Designing a minibinder against a Streptomyces Major Facilitator Superfamily protein

The target's only phenylalanine sat in the binding site, on a helical stretch near a leucine, a histidine and several small polar residues. The target was a Major Facilitator Superfamily protein from Streptomyces, possibly just one domain of it, and the binder was a 92-residue minibinder. Every structure and every verdict on binding here came from computation, with nothing measured.

Target sequence: MAADPVTTGTMTTADLTASRQAAQRAVDDLRDALGARGVVLPSLDVDLHTFSGSSVRPLVELGRCTPEVAGALAALVRRGGR

Starting binder, the first working design: SNLSYEGLKAYEREIKAQLELARDFMDLVARKYKRGNLSLEEAEKHIKIFVKHQIKMPGGKKVLEEVGKEMAKSPKYPKRLVEIFEKVLKEN

Modelled complex:
């Protein structure tokens, strides 16, 4: 057990799980913040490819949206997110 | 207070983390499938990749078997996805 890679000298699954959960929290936070201002990114989620590929740091996928949504997002960013 | 006790607790945390990871993964697959953003063929490709990596972890096969049982009992997961997960697990 002491030589078990689970607990000594190696990255744990807990680190991987925390990283993926942090990506999910980032998605949720972004969805909520944008939604409060009436902006919806319909495909916003954790990136499945980097999740399934066992990446330590799965990416956030912003996804495709209409030019109108992109413009609304740009306007929010320019105004400092008020 | 010996290494065997602390080693057991560390292993239990590892198994919990693996369960959470697999649940999060299949939740994401199910969300994308239900939204029409992922076909069953695409879902199978991602499930194969995930299972291939996870089954190599300590206790990984048992964790994946447990997740499969949980999914089969839950209305959250489309039956077609549960069947794919079970098939992929058998292939490994």
């Amino acid at each position: 057990m002491a030589a078990d890679p689970v607990t000594t000298g190696t990255m744990t699954t807990a680190d991987l799980t925390a990283s993926r959960q942090a990506a999910q929290r980032a998605v949720d936070d972004l969805r909520d913040a944008l939604g409060a201002r009436g902006v919806v990114l319909p495909s916003l989620d954790v990136d499945l490819h980097t999740f399934s590929g066992s990446s330590v740091r799965p990416l956030v996928e912003l996804g495709r949206c209409t030019p109108e949504v992109a413009g609304a997002l740009a306007a929010l960013v320019r105004r400092g997110g008020r | 207070s010996n290494l065997s006790y602390e080693g057991l607790k560390a292993y239990e945390r590892e198994i919990k983390a693996q369960l959470e990871l697999a649940r999060d993964f299949m939740d994401l697959v199910a969300r994308k499938y239900k939204r029409g953003n992922l076909s069953l063929e695409e879902a199978e490709k991602h499930i194969k990749i995930f299972v291939k990596h996870q089954i190599k972890m300590p206790g990984g096969k048992k964790v994946l078997e447990e997740v499969g049982k949980e999914m089969a009992k839950s209305p959250k997961y489309p039956k077609r996805l549960v069947e794919i997960f079970e098939k992929v697990l058998k292939e490994n």

1. The first candidate changed histidine 46 to phenylalanine in binder helix 2, where the histidine lay against target Leu48, His49 and Ser52 and hydrogen-bonded to that serine. The prediction left the binder about as potent as the working design, and the mutation was not kept. Phe46 covered the same residues without the hydrogen bond, suggesting that a ring could do this job through packing alone.

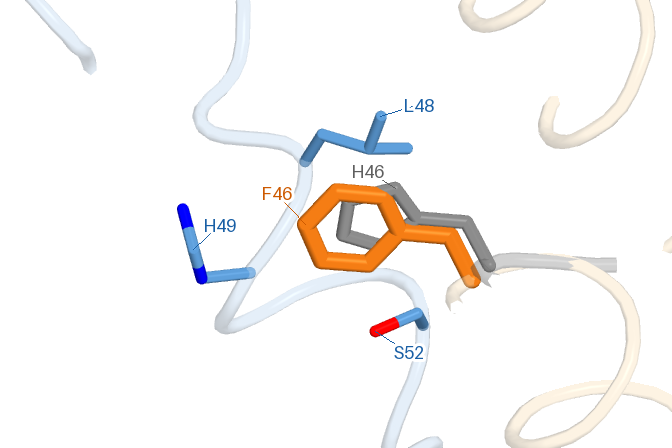
Histidine 46 to phenylalanine, with the old side chain in gray, the new one in orange, and target Leu48, His49 and Ser52 in blue. In every panel, a dashed line is a polar contact in that particular model; the text counts only contacts that most of the models share.

2. Isoleucine 49 to serine shrank a helix 2 residue that only grazed target Ser52 and Gly53. In this binder, the mutation did not appreciably alter predicted binding and was set aside. Ser49 still brushed Ser52, while binder His46 lost its hold on that serine and binder Glu20 lost a hydrogen bond to target Gln21. Those contacts apparently counted for little here.

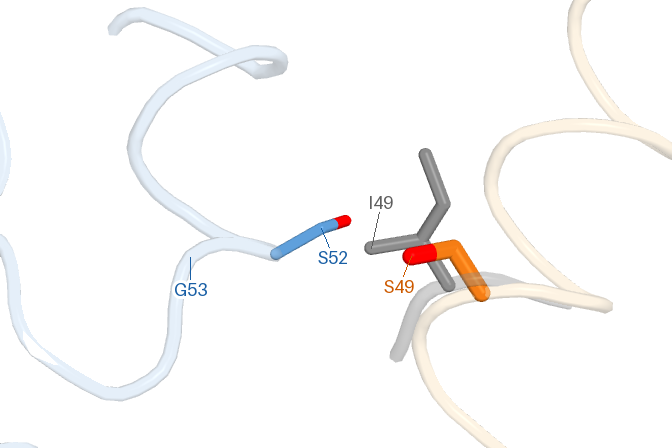
Isoleucine 49 to serine, beside target Ser52 and Gly53.

3. Valine 29 to isoleucine enlarged a helix 1 side chain resting on target Leu48. Predicted affinity was essentially unaltered, so valine stayed. Ile29 met the same leucine, and its extra carbon seemed to find nothing more to grip.

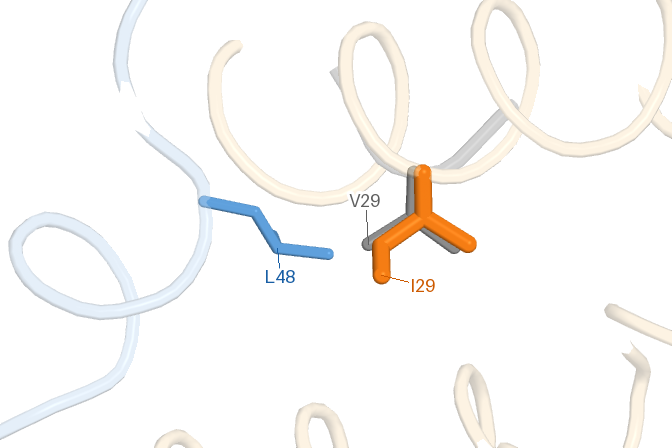
Valine 29 to isoleucine, next to target Leu48.

4. Arginine 31 to leucine replaced a helix 1 residue that hydrogen-bonded to target Gln24 and formed a salt bridge with target Asp45. The modelled hold on the target became far looser, and the mutation was dropped. No reliable bound arrangement emerged, so there were no new contacts to inspect. Leucine has neither a charge nor a side-chain hydrogen-bond donor, which made the lost polar pairing a likely cause.

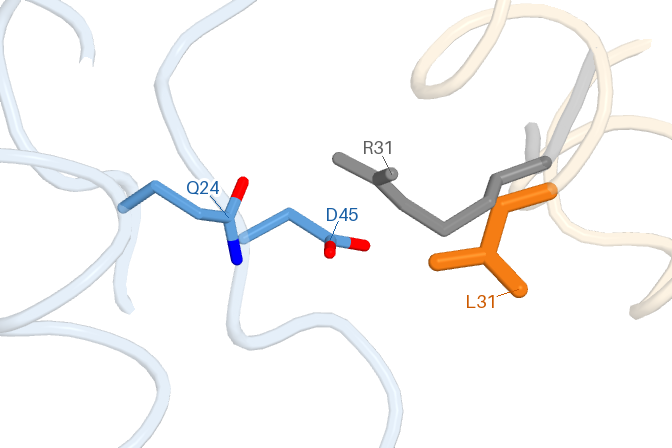
Arginine 31 to leucine, with target Gln24 and Asp45.

5. Tyrosine 11 to tryptophan altered a helix 1 position with no lasting target contact. With this mutation, the target was predicted to find the binder a largely unchanged partner, and tyrosine was retained. Trp11 did not engage the target either, so the larger ring presumably had nothing to work with.

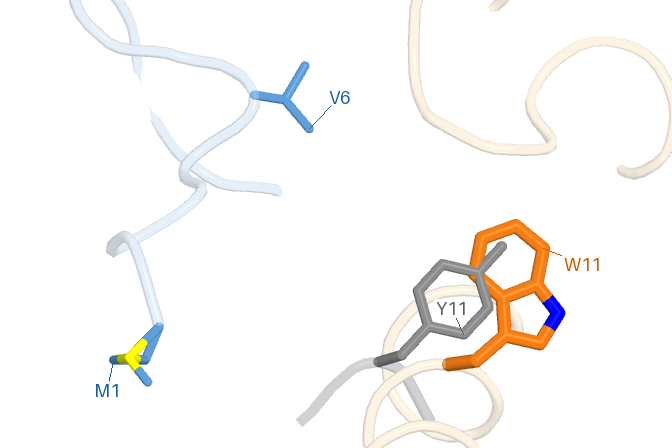
Tyrosine 11 to tryptophan, shown with target Met1 and Val6.

6. Proline 58 to arginine changed a binder loop residue that leaned on target Val6. The candidate was computed to be about as potent as the working design, which stayed in place. Arg58 found no consistent partner, implying that the proline's contact had been dispensable.

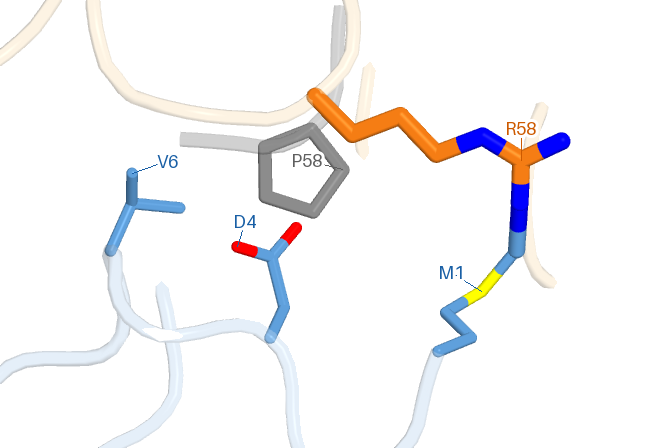
Proline 58 to arginine, with target Met1, Asp4 and Val6.

7. This candidate combined glutamate 14 to glycine, arginine 31 to histidine and lysine 32 to tyrosine, all in helix 1. Glu14 had packed against and hydrogen-bonded to target Thr13, Arg31 had engaged target Gln24 and Asp45, and Lys32 had touched target Leu48 while pairing with target Glu61. Together the mutations sharply reduced predicted binding and were discarded. The binder could not be placed with confidence. Lost salt bridges and a helix-loosening glycine were both plausible causes, but their effects could not be separated.

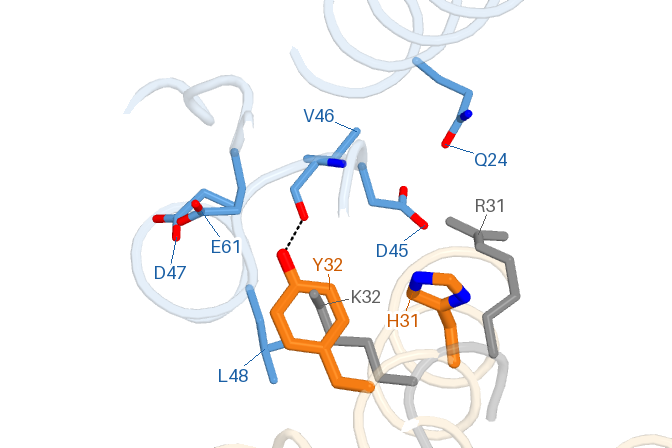
Lysine 32 to tyrosine and arginine 31 to histidine, with target residues including Gln24, Asp45, Leu48 and Glu61.

8. Glutamine 54 to arginine lengthened a helix 2 residue that had no stable contact with the target. Predicted affinity improved, and this became the working design. Arg54 hydrogen-bonded to target Thr13, and neighbouring binder His53 gained a hydrogen bond to the backbone of target Gly53. The longer, donor-rich side chain probably reached a hydroxyl that glutamine could not, helping to secure this end of the helix.

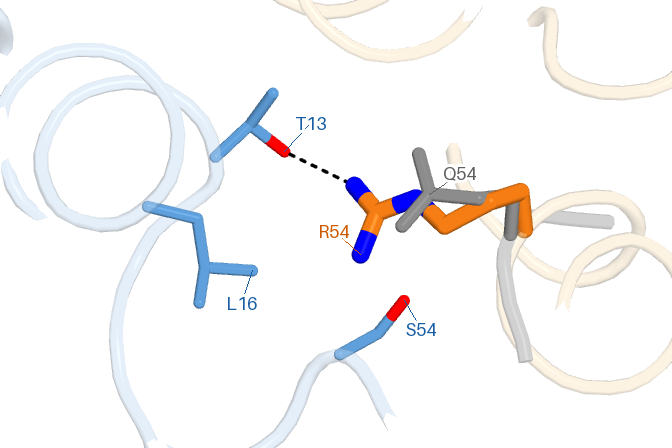
Glutamine 54 to arginine, with target Thr13, Leu16 and Ser54.

9. Leucine 28 to methionine changed a helix 1 residue nestled among target Asp45, Val46, Leu48 and Phe51. The computed hold was looser, so leucine stayed. Met28 kept the hydrophobic partners but no longer touched Asp45. Binder Val29 gained packing with Leu48 and binder Lys32 a salt bridge with Asp45, apparently without making up for a poorer fit at position 28.

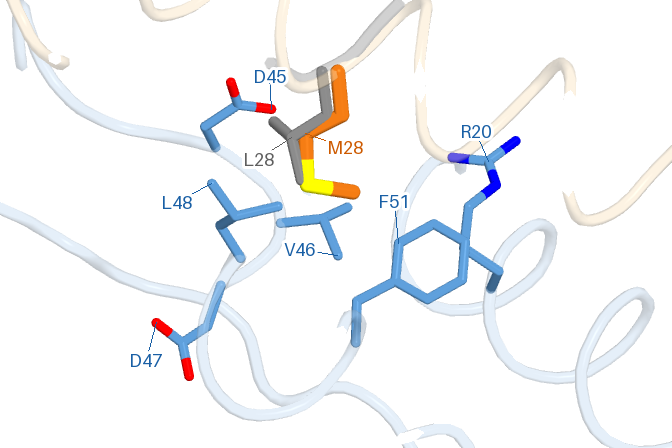
Leucine 28 to methionine, among target residues including Asp45, Val46, Leu48 and Phe51.

10. Arginine 13 to leucine and phenylalanine 25 to glycine in helix 1 came with histidine 46 to tyrosine in helix 2. Arg13 had no regular target partner, Phe25 covered target Leu48, Phe51 and Ser52, and His46 met target Leu48, His49 and Ser52. The target was expected to find this candidate a looser partner, and it was not adopted. Leu13 and Gly25 made no lasting contact, and Tyr46 missed Ser52. Despite new hydrogen bonds elsewhere, binder Asp24 lost its salt bridge to target Arg20, and binder His53 its bond to target Gly53. Stripping the side chain from position 25 was a reasonable suspect, though never tested alone.

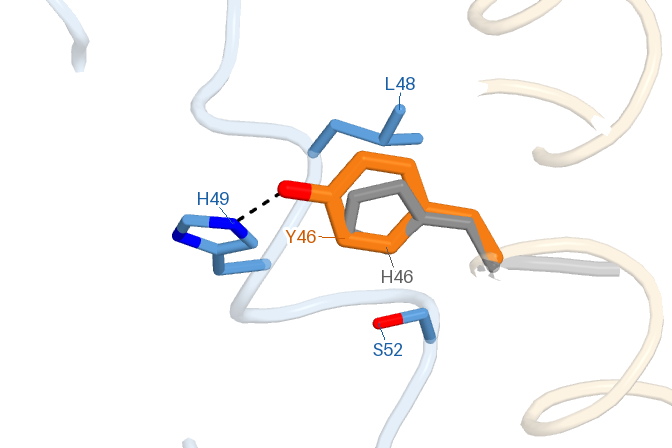
Histidine 46 to tyrosine, beside target Leu48, His49 and Ser52.

11. Asparagine 37 to methionine changed a binder loop residue that skimmed target Ser43. Modelled potency was about equal to that of the working design, and asparagine remained. Met37 settled more fully against Ser43, but a greasy side chain probably had little to gain from a small polar partner.

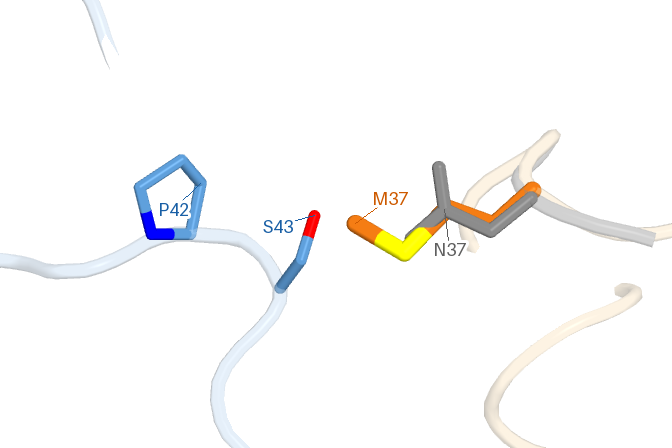
Asparagine 37 to methionine, near target Pro42 and Ser43.

12. Leucine 28 to isoleucine moved the branch point of the side chain lying against target Asp45, Val46, Leu48 and Phe51. In this binder, that reduced predicted binding, and it was rejected. Like methionine, Ile28 kept the hydrophobic contacts and lost Asp45, although binder Lys32 and Asn37 gained hydrogen bonds to the target. Since leucine and isoleucine are isomers, shape seemed to matter here beyond simple hydrophobicity.

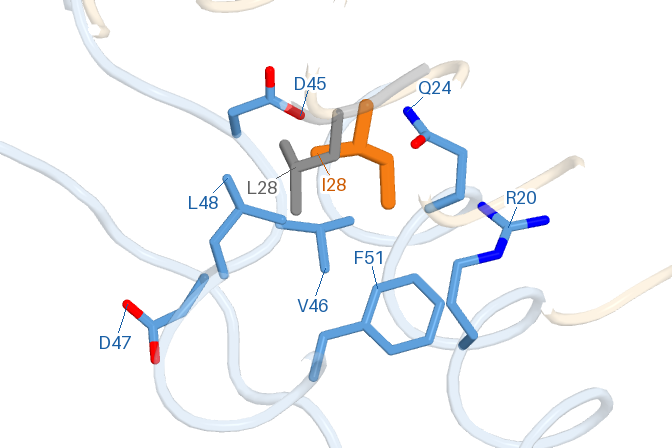
Leucine 28 to isoleucine, with target residues including Asp45, Val46, Leu48 and Phe51.

13. Histidine 46 to phenylalanine, histidine 53 to glycine and arginine 54 to methionine were made together in helix 2. The old residues had hydrogen-bonded to target Ser52, the Gly53 backbone and Thr13, respectively, and His53 also rested on target Gly53 and Ser54. Predicted affinity was compromised, and the working design stood. Phe46 preserved the packing on target Leu48, His49 and Ser52, but binder positions 53 and 54 disengaged. Because Phe46 alone had been neutral in the starting binder, those two losses were the likelier cause.

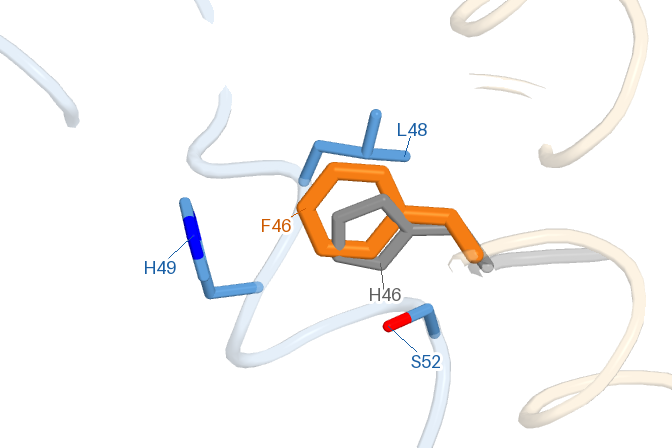
Histidine 46 to phenylalanine, against target Leu48, His49 and Ser52.

14. Leucine 28 to valine was combined with valine 29 to isoleucine and asparagine 37 to serine. Leu28 had spanned target Asp45, Val46, Leu48 and Phe51, whereas Val29 and Asn37 only brushed target Leu48 and Ser43, respectively. The predicted hold loosened, and none of the mutations was kept. Val28 reached only Phe51, Ile29 lay on Leu48, and Ser37 had no steady partner. Ile29 had earlier been neutral, so the shortened residue 28 looked the most likely culprit.

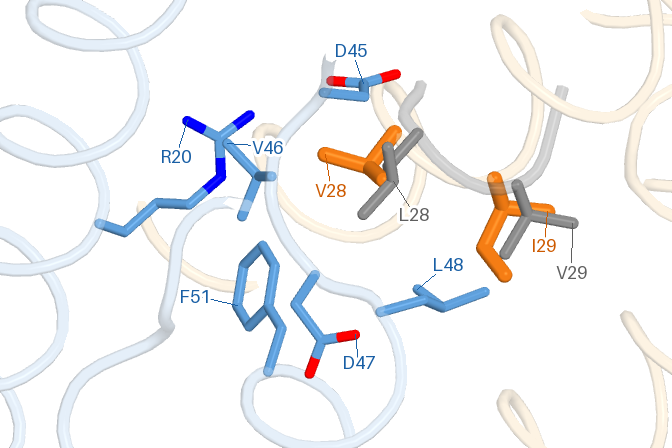
Leucine 28 to valine and valine 29 to isoleucine, with target residues including Asp45, Val46, Leu48 and Phe51.

15. This candidate carried glutamine 18 to glutamate and arginine 31 to alanine in helix 1, plus phenylalanine 50 to methionine in helix 2. Gln18 had touched target Thr13, Arg31 had paired with target Asp45, and Phe50 had grazed target Phe51, Ser52 and Ser54. The target was predicted to find it a far looser partner, and it was abandoned. There was no trustworthy complex to examine. The result fitted the earlier replacements of Arg31, though the other mutations could have contributed.

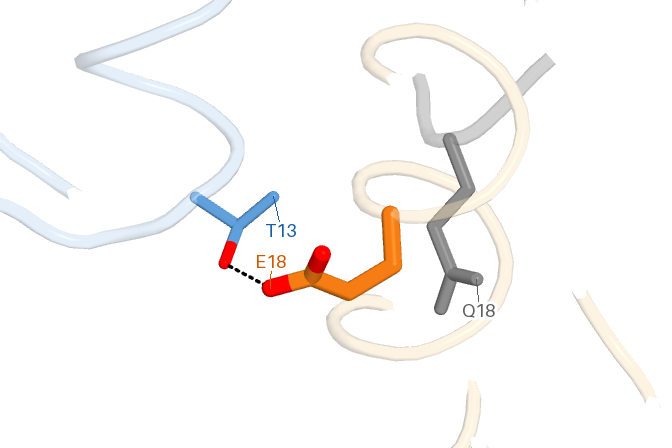
Glutamine 18 to glutamate, next to target Thr13.

16. Leucine 28 to arginine put a charge into the position contacting target Asp45, Val46, Leu48 and Phe51. The binder was predicted to be more potent, and this became the working design. Arg28 formed a salt bridge with Asp45 and a hydrogen bond to target Gln24 while still lying against Val46 and Phe51. Binder His53 also gained a hydrogen bond to target Thr10, although binder Ala17 and Glu20 let go of target Thr17. Arginine's hydrocarbon stem probably stood in for leucine while its tip added polar bonds, enough to outweigh the nearby positive charge of target Arg20.

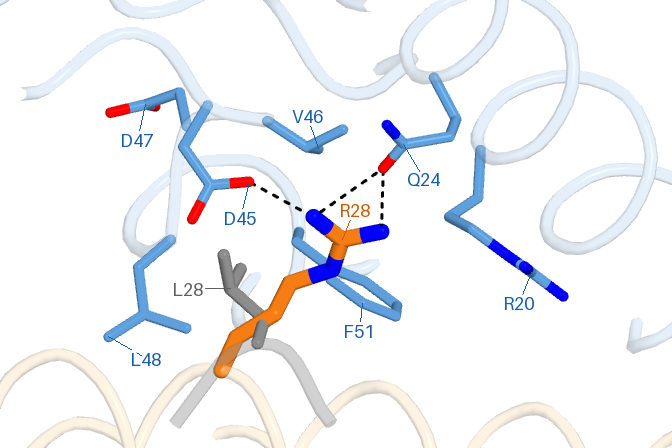
Leucine 28 to arginine, with target residues including Arg20, Gln24, Asp45, Val46 and Phe51.

17. Aspartate 24 to valine and arginine 28 to lysine in helix 1 were joined by phenylalanine 50 to tyrosine. Asp24 had formed a salt bridge with target Arg20, Arg28 had engaged target Gln24, Asp45, Val46 and Phe51, and Phe50 had rested on target Ser52. The set reduced computed binding and was not carried forward. Val24 touched Phe51 instead of Arg20, Lys28 kept the polar bonds but lost Val46, and Tyr50 stayed on Ser52. Binder Arg54 also came close to Arg20. Leaving that target charge without its aspartate, or thinning the packing at position 28, could have explained the decline.

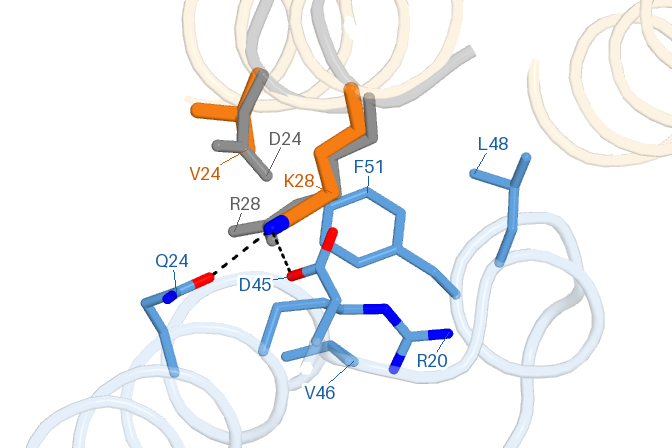
Arginine 28 to lysine and aspartate 24 to valine, with target residues including Arg20, Gln24, Asp45, Val46 and Phe51.

18. Phenylalanine 25 to leucine, histidine 46 to tyrosine and histidine 53 to asparagine came next. Phe25 had covered target Leu48, Phe51 and Ser52, while His46 had touched target Leu48 and His49 and hydrogen-bonded to Ser52. His53 had bonded to target Thr10 and the Gly53 backbone. Predicted affinity improved, and all three entered the working design. Leu25 retained Phe51 and Ser52, Tyr46 lay across Leu48, His49 and Ser52, and Asn53 preserved its predecessor's hydrogen bonds. Binder Asp24 gained contact with Phe51, while binder Leu38 left Leu48. A better overall fit was possible, but the contacts did not clearly explain the gain or single out one mutation.

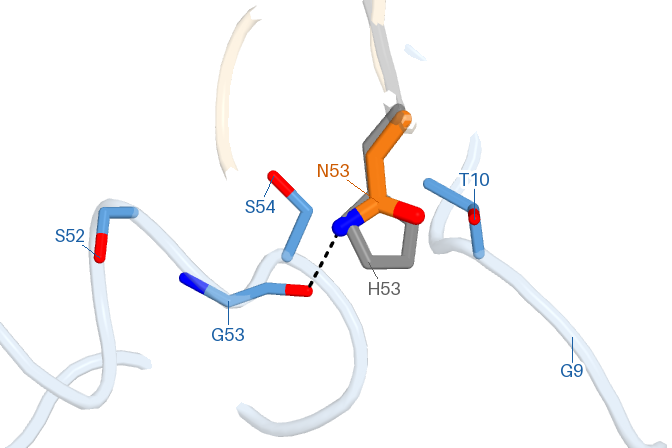
Histidine 53 to asparagine, with target Gly9, Thr10, Ser52, Gly53 and Ser54.

19. Arginine 31 to glutamine and arginine 35 to isoleucine in helix 1 accompanied isoleucine 49 to leucine in helix 2. Arg31 had paired with target Asp45, Arg35 had lightly touched target Pro42, and Ile49 had sat against target Ser52 and Gly53. The modelled hold became far looser, and the candidate was rejected. Leu49 kept the same partners, but Gln31 and Ile35 had none. Binder Lys32 picked up a salt bridge to Asp45, which seemed a poor substitute. Losing Arg31 was again the likeliest cause, though not isolated here.

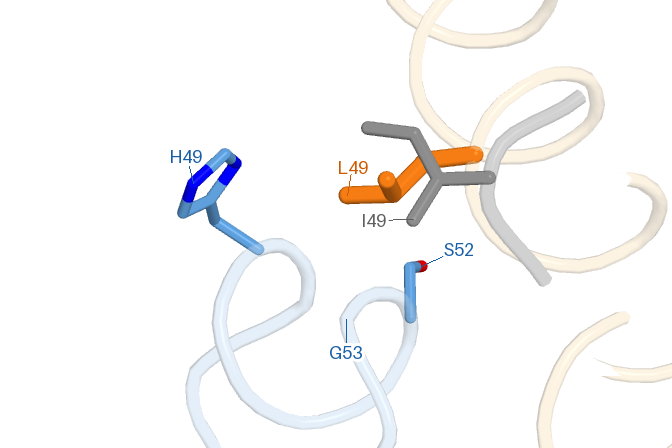
Isoleucine 49 to leucine, beside target His49, Ser52 and Gly53.

The best design was candidate 18, predicted to bind far better than the start, with a confidently modelled interface. It carried phenylalanine 25 to leucine, leucine 28 to arginine, histidine 46 to tyrosine, histidine 53 to asparagine and glutamine 54 to arginine.

Final sequence: SNLSYEGLKAYEREIKAQLELARDLMDRVARKYKRGNLSLEEAEKYIKIFVKNRIKMPGGKKVLEEVGKEMAKSPKYPKRLVEIFEKVLKEN

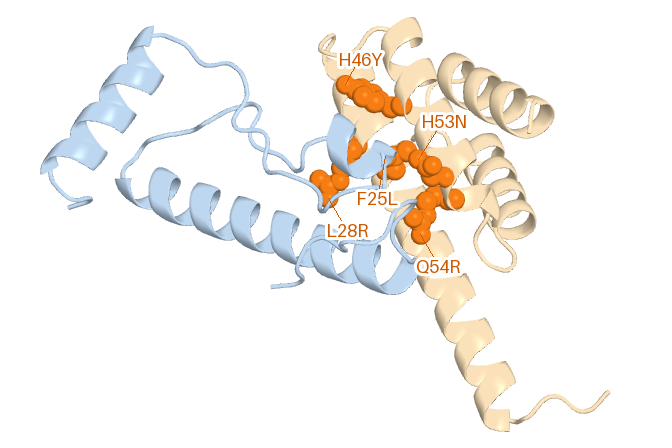
The whole final complex, with the target in pale blue, the binder in pale orange and the side chains that differ from the start as orange spheres.

The predictions favored a binder that covered target Leu48 and Phe51 and satisfied the polar groups around them. On helix 1, that meant arginines at 28 and 31 facing target Asp45, with Arg28 also reaching target Gln24 and the hydrophobic patch. Binder Leu21 and Leu25 covered Phe51, and binder Asp24 paired with target Arg20. On helix 2, the favored side chains were a ring at 46, a hydrogen-bonding residue at 53 for target Thr10 and the Gly53 backbone, and arginine at 54 for target Thr13.

The predictions argued most strongly against replacing Arg31, since every candidate that did so fared far worse. They also disfavored methionine or isoleucine at 28, along with combinations that put valine or lysine there, removed the acid at 24, or placed glycine at 25 or 53. The single mutations tried at binder positions 11, 29, 37, 49 and 58 made little predicted difference.